# Designing a nanobody against a Neisseria universal stress protein

The target was a universal stress protein from Neisseria: MNEYKNILVGIDGSPQAEAALNKATAIAQRNGARLTIVHIVEEIKSYRAAAFDDGTQIKFQDQAQELVNGCAKRCVESGCTDVICIVEKGNPKALLAVDIPAREKVDLIVTGATGLNAFERLMIGSCASYIIEHAKADVLVVRN

The starting nanobody, numbered sequentially rather than by an antibody scheme, was: EVQLVESGGGLVQAGGSLRLSCVASGIALRRQRLAWYRQPPGNERDWVATIEGDDITYADSVKGRFTVSRDNAKNTLYLQMNSLEPEDTATYYCWDQRIVIWGQGTLVTVSS

In silico complex, binder last:
């Protein structure tokens, strides 16, 4: 019996996001669901990179494409038959919690407890917290 | 080699219309999930519309003014933009969401 139809997972290249991707992949496969893989390019990171090199913005877009393509390939190889990818620039809290889920009719959001910036011990997954508080879809927070 | 090439941008007065094209090579568009995005000068890239099969969805800001269509024989995605407003000024990109490729963009400038 399929419970979920469209599962969103946020990725950023961190081990926590990879764990979330693996969990989302398994759930999508069991449910016969679409897996929507989302990577958000934060505006602040893009601004700092652009300040160093005229070609730096293109380089970060290429890296985002490579990250998402690699994730999608692994999910397809694991047996997911319906994988789509979204790369957007902006505020990851609003985009992951509200904007993309509403647009894509997502019924489960899978996220890591922390992201790339979790190297600081006091960093609480503010994106995960925002998603829990504001999302209308079910939320699964994947711990390490 | 898979490529997406946007065209049709230009300068237009408010209230006017433009049709953007996105020509694909190396891949058949009918099997893809395609989106139009736009990036206003100095601002974030915004989603505009998505087409997959016969399903088309639009951002609220463009509903009723913009229409997406696909010509499978020409392997071309279109964005018909009507009732253009200065706020529609942006570089428009077409995007394949299954293989994750972008076009180079085409600039639309709407003057008041």
């Amino acid at each position: 019996m399929n419970e979920y139809k469209n599962i969103l997972v946020g990725i950023d290249g961190s081990p926590q996001a990879e764990a979330a991707l693996n969990k989302a992949t398994a759930i999508a496969q069991r449910n016969g669901a679409r897996l929507t893989i989302v990577h958000i390019v934060e505006e602040i990171k893009s601004y700092r990179a652009a300040a160093f090199d005229d070609g730096t913005q293109i380089k970060f877009q290429d890296q985002a494409q490579e990250l998402v393509n690699g994730c999608a390939k692994r999910c397809v190889e694991s047996g997911c038959t319906d994988v789509i990818c979204i790369v957007e620039k902006g505020n990851p809290k609003a985009l992951l919690a509200v904007d993309i889920p509403a647009r894509e009719k997502v019924d489960l959001i899978v996220t890591g407890a922390t992201g790339l910036n979790a190297f600081e011990r006091l960093m609480i997954g503010s994106c995960a917290s925002y998603i829990i508080e504001h999302a209308k879809a079910d939320v699964l927070v994947v711990r390490n | 080699e898979v490529q997406l090439v946007e065209s049709g941008g230009g300068l237009v007065q408010a209230g006017g219309s433009l049709r953007l094209s996105c020509v694909a090579s190396g891949i058949a568009l009918r099997r893809q999930r395609l989106a139009w995005y736009r990036q206003p000068p100095g601002n974030e890239r915004d989603w505009v519309a998505t087409i997959e099969g016969d399903d088309i969805t639009y951002a609220d800001s463009v509903k009723g003014r913009f229409t997406v269509s696909r010509d499978n024989a020409k392997n071309t995605l279109y964005l018909q933009m009507n009732s253009l407003e200065p706020e529609d000024t942006a570089t428009y990109y077409c995007w394949d969401q299954r293989i994750v490729i972008w076009g180079q963009g085409t600039l639309v400038t709407v003057s008041s």

All structures and binding effects described here were computed, and however credible they seem, none was measured.

## The binder loops facing the target's strands and helices

The first mutant combined R33N in CDR1 with I99T and I101A in CDR3, and its predicted affinity was far lower than that of the starting design. Binder Arg33 had formed a salt bridge with target Glu104 and rested against target Ile84, despite lying near the like-charged Arg34. The backbone of binder Ile99 had hydrogen-bonded to target Asn69, while Ile101 only grazed Gln65. The mutant had no reliable placement on the target. A short, neutral asparagine cannot form a salt bridge, which offered one possible cause.

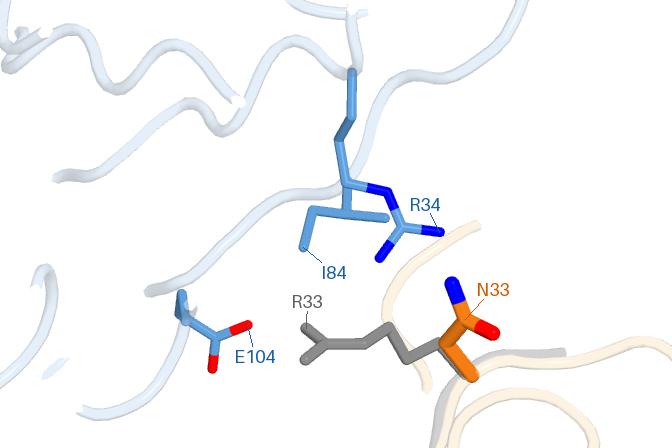
R33N laid onto the earlier pose near target Arg34, Ile84 and Glu104, with the old side chain gray, the new one orange and target residues blue. Dashes in these pictures mark polar contacts in a single prediction; the text follows the consensus of the predictions, so the two can differ.

G53D and I56A in CDR2, together with I99K, gave a large positive predicted effect. Neither CDR2 position contacted the target steadily before or after, and Lys99 merely brushed target Asn69, giving up the backbone hydrogen bond. The gains lay elsewhere, along a target strand: binder Trp95 hydrogen-bonded to the backbone of Cys85, and binder Gln97 settled against Ile84. CDR3 may have seated better, but the contacts did not reveal which edit was responsible. All three were carried forward in the new incumbent, the best design so far.

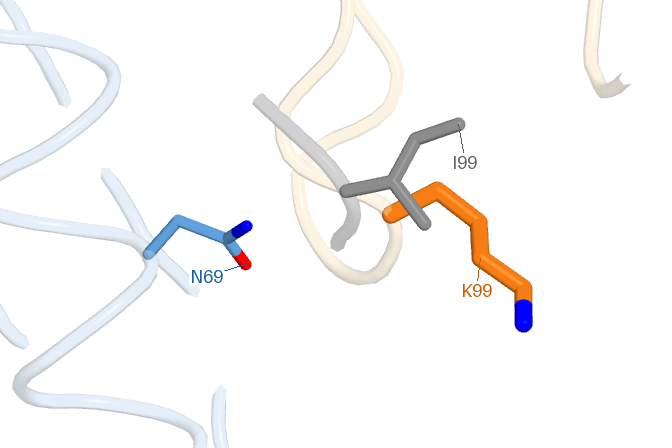
I99K beside target Asn69.

With A28N and L29I in CDR1, predicted affinity was essentially unchanged. Neither position engaged the target consistently in either form, which probably explained the tolerance. The incumbent was retained.

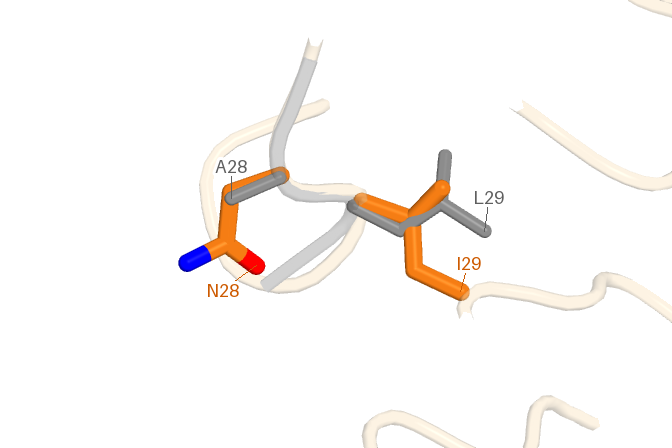
A28N and L29I, with no target residue close enough to be drawn.

Pairing R33P with the CDR2 edit T50A made the nanobody much less likely to bind, by the model. Binder Thr50 had only skimmed target Glu104, whereas Arg33 had paired with its charge. Proline offers no charge and constrains the backbone, and either property might explain why no dependable pose emerged.

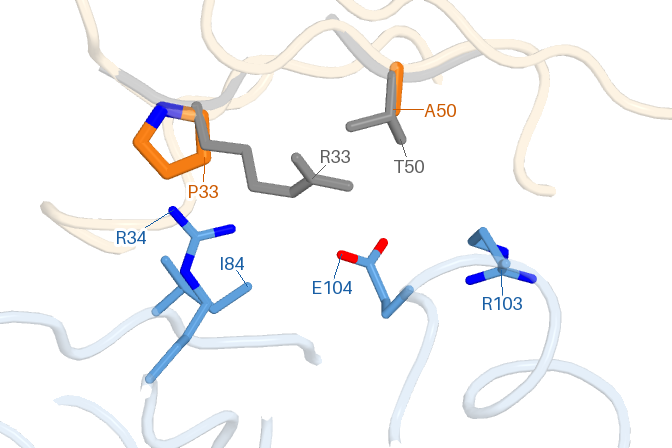
R33P and T50A laid onto the earlier pose near target Arg34, Ile84, Arg103 and Glu104.

## CDR3 and its neighbours along the target strand

Three CDR3 edits, W95Y, R98W and K99R, lowered predicted affinity sharply. In the incumbent, Trp95 lay against target Cys85 and Val87, and Arg98 formed a salt bridge with target Asp82 while covering Ile84. Lys99 contributed little contact. Tyrosine relocates the hydrogen-bond donor at position 95, and tryptophan removes the charge at 98, so two anchors may have been disturbed at once. The model could not place this mutant with confidence.

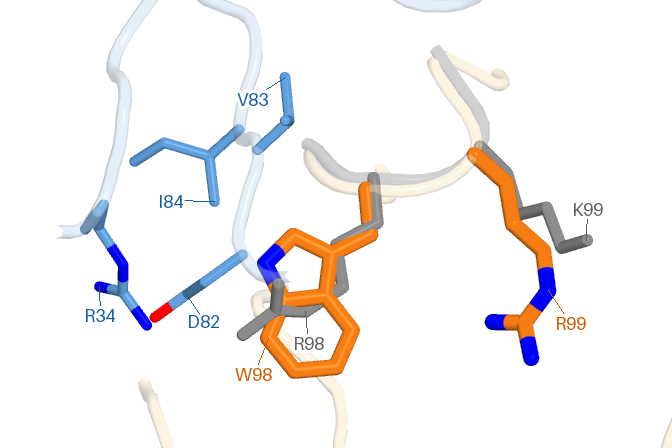
R98W and K99R near target Arg34, Asp82, Val83 and Ile84.

The predicted effect of R33L, D55A and W95F was strongly negative, and the binding geometry became uncertain. Binder Asp55, in CDR2, had made only glancing contact with target Lys105. The other edits seemed likelier causes, since leucine cannot pair with target Glu104 and phenylalanine lacks the ring NH that tryptophan can donate to the target's Cys85 backbone.

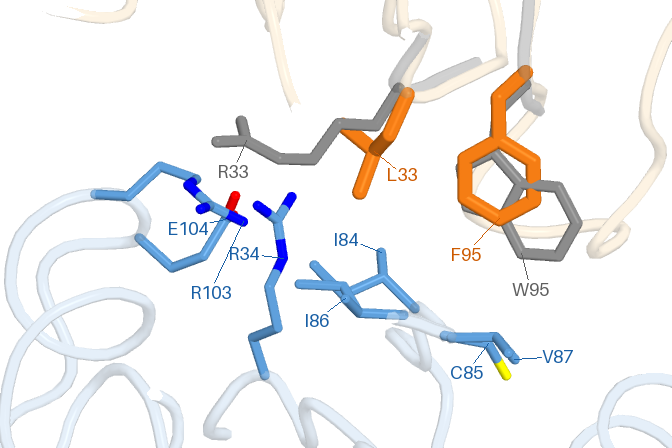
W95F and R33L laid onto the earlier pose near target Ile84, Cys85, Val87 and Glu104.

A mutant bearing T50R, D55T and R98L was also far less likely to bind, according to the model, and lacked a trustworthy pose. Leucine at 98 could in principle cover target Ile84 but could not keep the salt bridge to Asp82. The two CDR2 positions had been marginal contacts, although a bulky arginine at 50 might have crowded the interface.

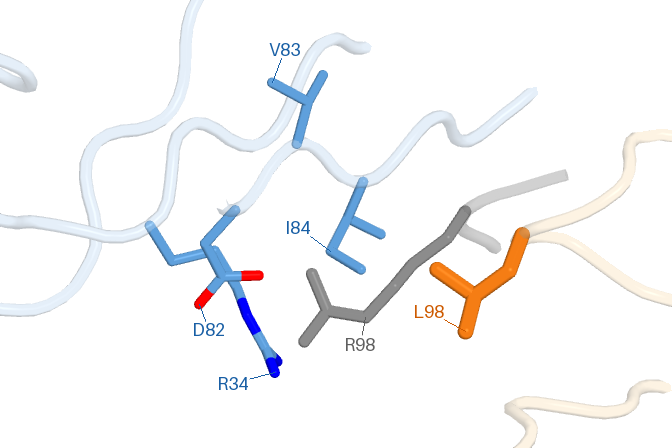
R98L near target Arg34, Asp82, Val83 and Ile84.

Predicted affinity fell steeply with L34I in CDR1, T57V in CDR2 and Q97D in CDR3, and no convincing complex was obtained. Binder Leu34 had made no lasting contact, and Thr57 had just reached target Arg103. Binder Gln97, however, had leaned on target Ile84 and shared a backbone-to-backbone hydrogen bond with Cys85. A short, charged aspartate may have suited that nonpolar surface poorly.

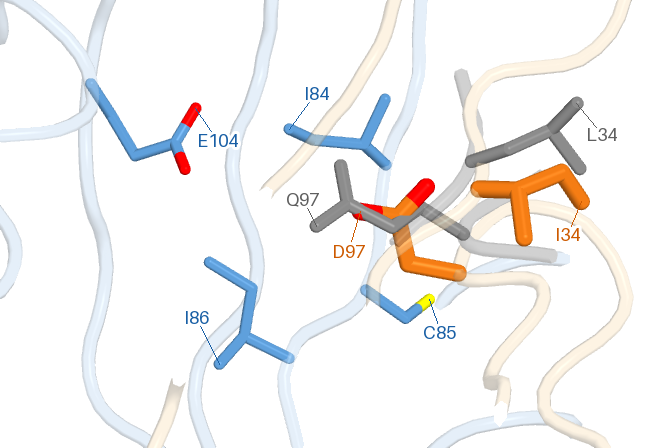
Q97D and L34I near target Ile84, Cys85, Ile86 and Glu104.

## CDR1 and CDR2 near target Arg103 and Glu104

R33L together with D55N had a large negative predicted effect, again leaving the pose unresolved. This time binder Trp95 was intact, and the edit at 55 was a conservative one at a peripheral site. Suspicion therefore fell more firmly on the loss of Arg33 and its salt bridge to target Glu104.

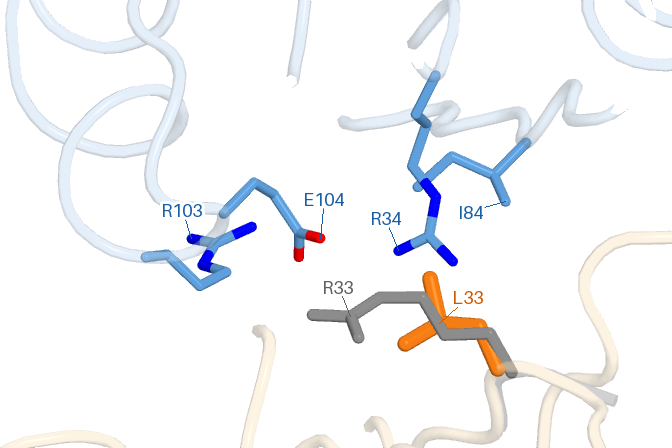
R33L laid onto the earlier pose near target Arg34, Ile84, Arg103 and Glu104.

For R31N in CDR1 combined with T57V, predicted affinity was higher. Binder position 31 stayed clear of steady contact, but Val57 now nestled against target Arg103, which threonine had scarcely reached. Replacing a hydroxyl with a methyl group plausibly suited the aliphatic stem of that arginine, though R31N may also have contributed. The result suggested that T57V had not been the main liability alongside L34I and Q97D. This mutant became the incumbent.

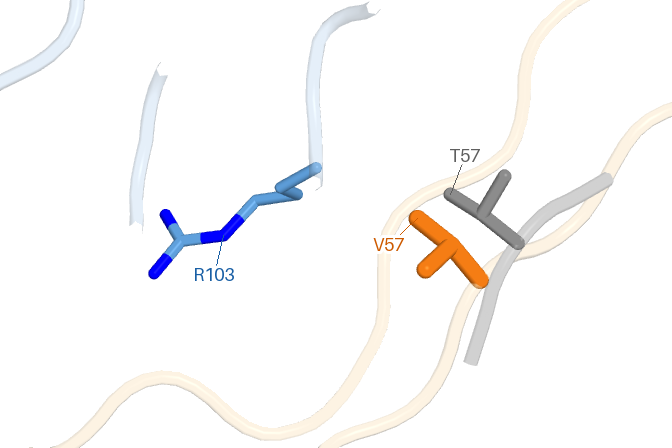
T57V beside target Arg103.

By the model, R33Q, Q97H and V100A made binding much less likely, and no pose could be assigned reliably. Each edit altered an interface residue. Glutamine removed the charge facing target Glu104, histidine put a ring beside target Ile84, and alanine shortened a valine that had fitted against target Asn69 and Cys85. Their separate effects could not be distinguished.

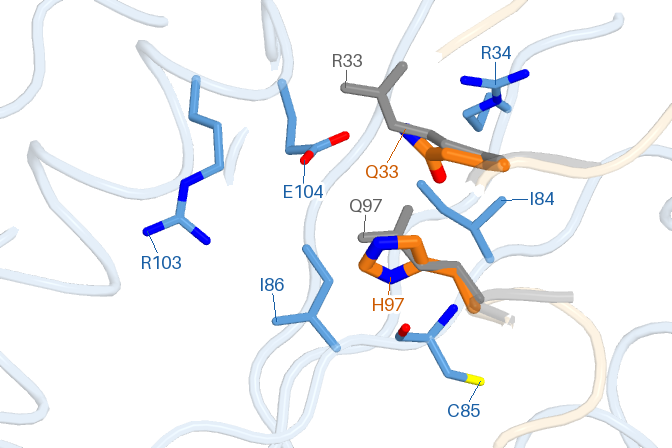
Q97H and R33Q laid onto the earlier pose near target Ile84, Cys85 and Glu104.

## Between the target's helix and strand, and the flanking contacts

The CDR3 edits V100F and I101V yielded a far lower predicted affinity. Phe100 kept contact with target Asn69 and Cys85 and reached Ala72, but lost the backbone hydrogen bond to Gln65, while Val101 no longer made even a faint contact there. Binder Val57 also left target Arg103, and Trp95 left Val87. The larger ring may have shifted the whole binder, costing more than it added.

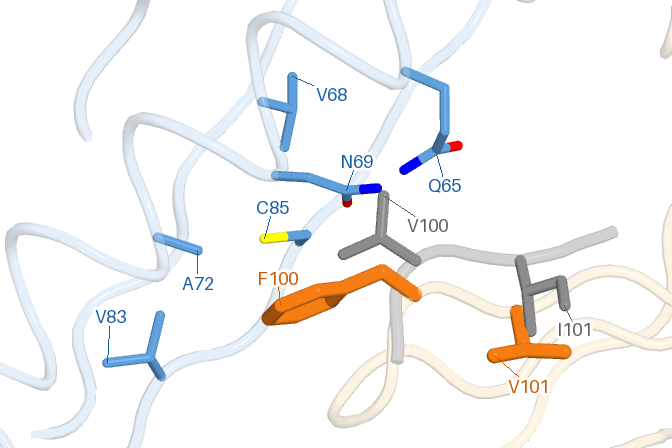
V100F and I101V near target Gln65, Val68, Asn69, Ala72 and Cys85.

R33W with V57L was strongly negative in its predicted effect and produced no credible placement. Tryptophan, like the earlier substitutes for binder Arg33, had no charge to offer target Glu104. The longer leucine may also have fitted less well than valine against target Arg103.

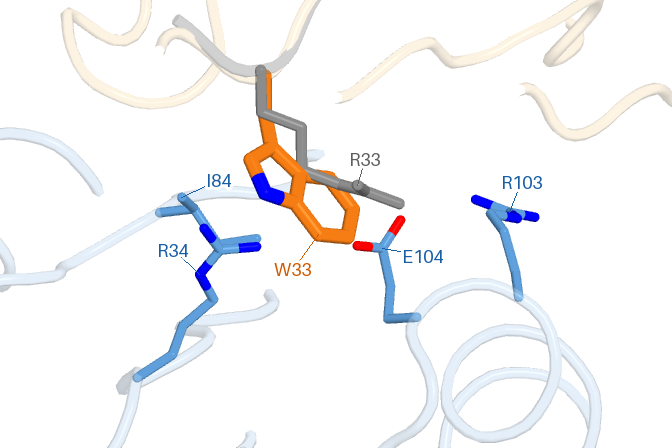
R33W laid onto the earlier pose near target Arg34, Ile84, Arg103 and Glu104.

After R98Y and V100P, the modelled likelihood of binding dropped substantially. Tyr98 hydrogen-bonded to target Arg34 and Asp82 and lay along Asp82, Val83 and Ile84, but the salt bridge was gone. Pro100 added contact with target Val68, and its backbone bonded to Asn69 instead of Gln65, which now bonded to the backbone of binder Trp102. Farther away, binder Glu44 lost its salt bridge to target Lys89, and Val57 lost contact with Arg103. The new local contacts apparently did not compensate for these losses.

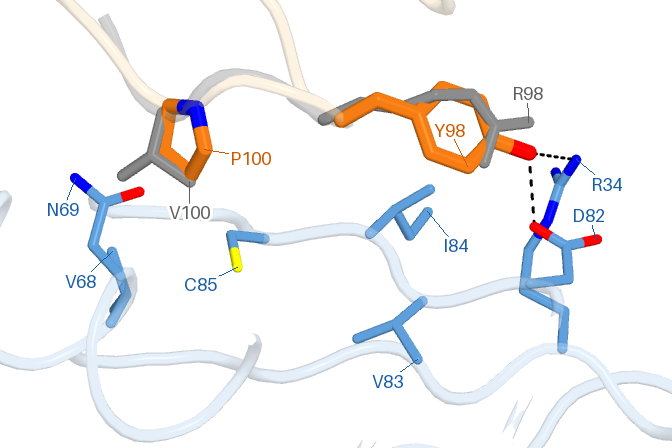
R98Y and V100P near target Arg34, Val68, Asn69, Asp82, Ile84 and Cys85.

Predicted affinity was much lower for E52N in CDR2 combined with W95F and I101F. Asn52 lost the salt bridge that glutamate had made with target Arg34. Phe95 only brushed target Cys85, without the hydrogen bond or the contact with Val87, and Phe101 remained peripheral. Binder Asp55 gained a salt bridge to target Lys105, Arg98 a hydrogen bond to the Val83 backbone, and Val100 contact with Val68, but these seemed insufficient to replace the two lost anchors.

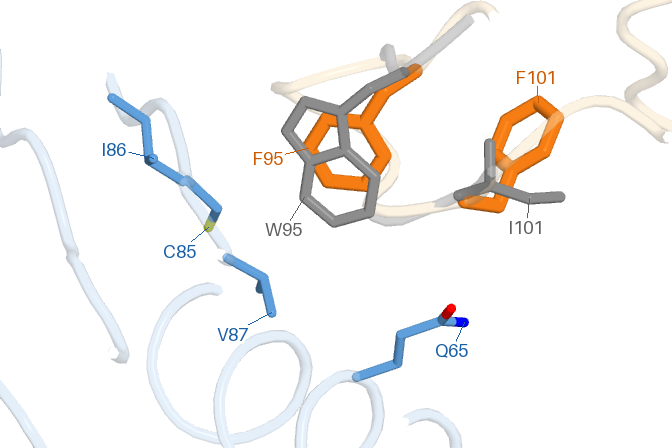
W95F and I101F near target Gln65, Cys85, Ile86 and Val87.

## The interface as a whole

The best design carried R31N, G53D, I56A, T57V and I99K. It had a confidently modelled interface and a far higher predicted affinity than the start: EVQLVESGGGLVQAGGSLRLSCVASGIALRNQRLAWYRQPPGNERDWVATIEDDDAVYADSVKGRFTVSRDNAKNTLYLQMNSLEPEDTATYYCWDQRKVIWGQGTLVTVSS

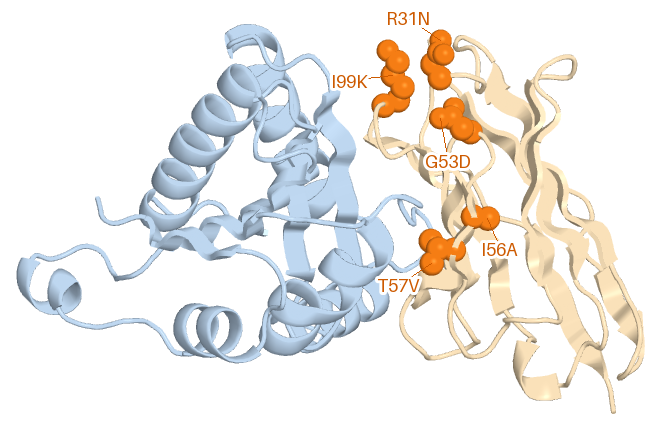
The final complex, with the target pale blue, the binder pale orange and the side chains that differ from the start shown as orange spheres.

Because edits always came in groups, preferences at individual positions remained inferences. The predictions favored a CDR3 lying along the target strand, with Trp95 bonding to the Cys85 backbone and covering Val87, Gln97 pairing with that backbone beside Ile84, and a compact Val100 against Asn69 and Cys85. Around this core they favored complementary charges: binder Arg33 for target Glu104, Arg98 for Asp82, and Glu52 for Arg34. A small nonpolar Val57 suited target Arg103. Framework residues Tyr37, Glu44 and Trp47, which met target Glu88, Lys89 and Arg103 respectively, were never varied.

The predictions argued against neutralizing binder positions 33, 52 or 98, exchanging Trp95 for a smaller aromatic, or replacing Gln97 or Val100. They left most room for change at positions with little or no target contact, such as 28, 29, 31, 53 and 56, and at 99, which accepted lysine.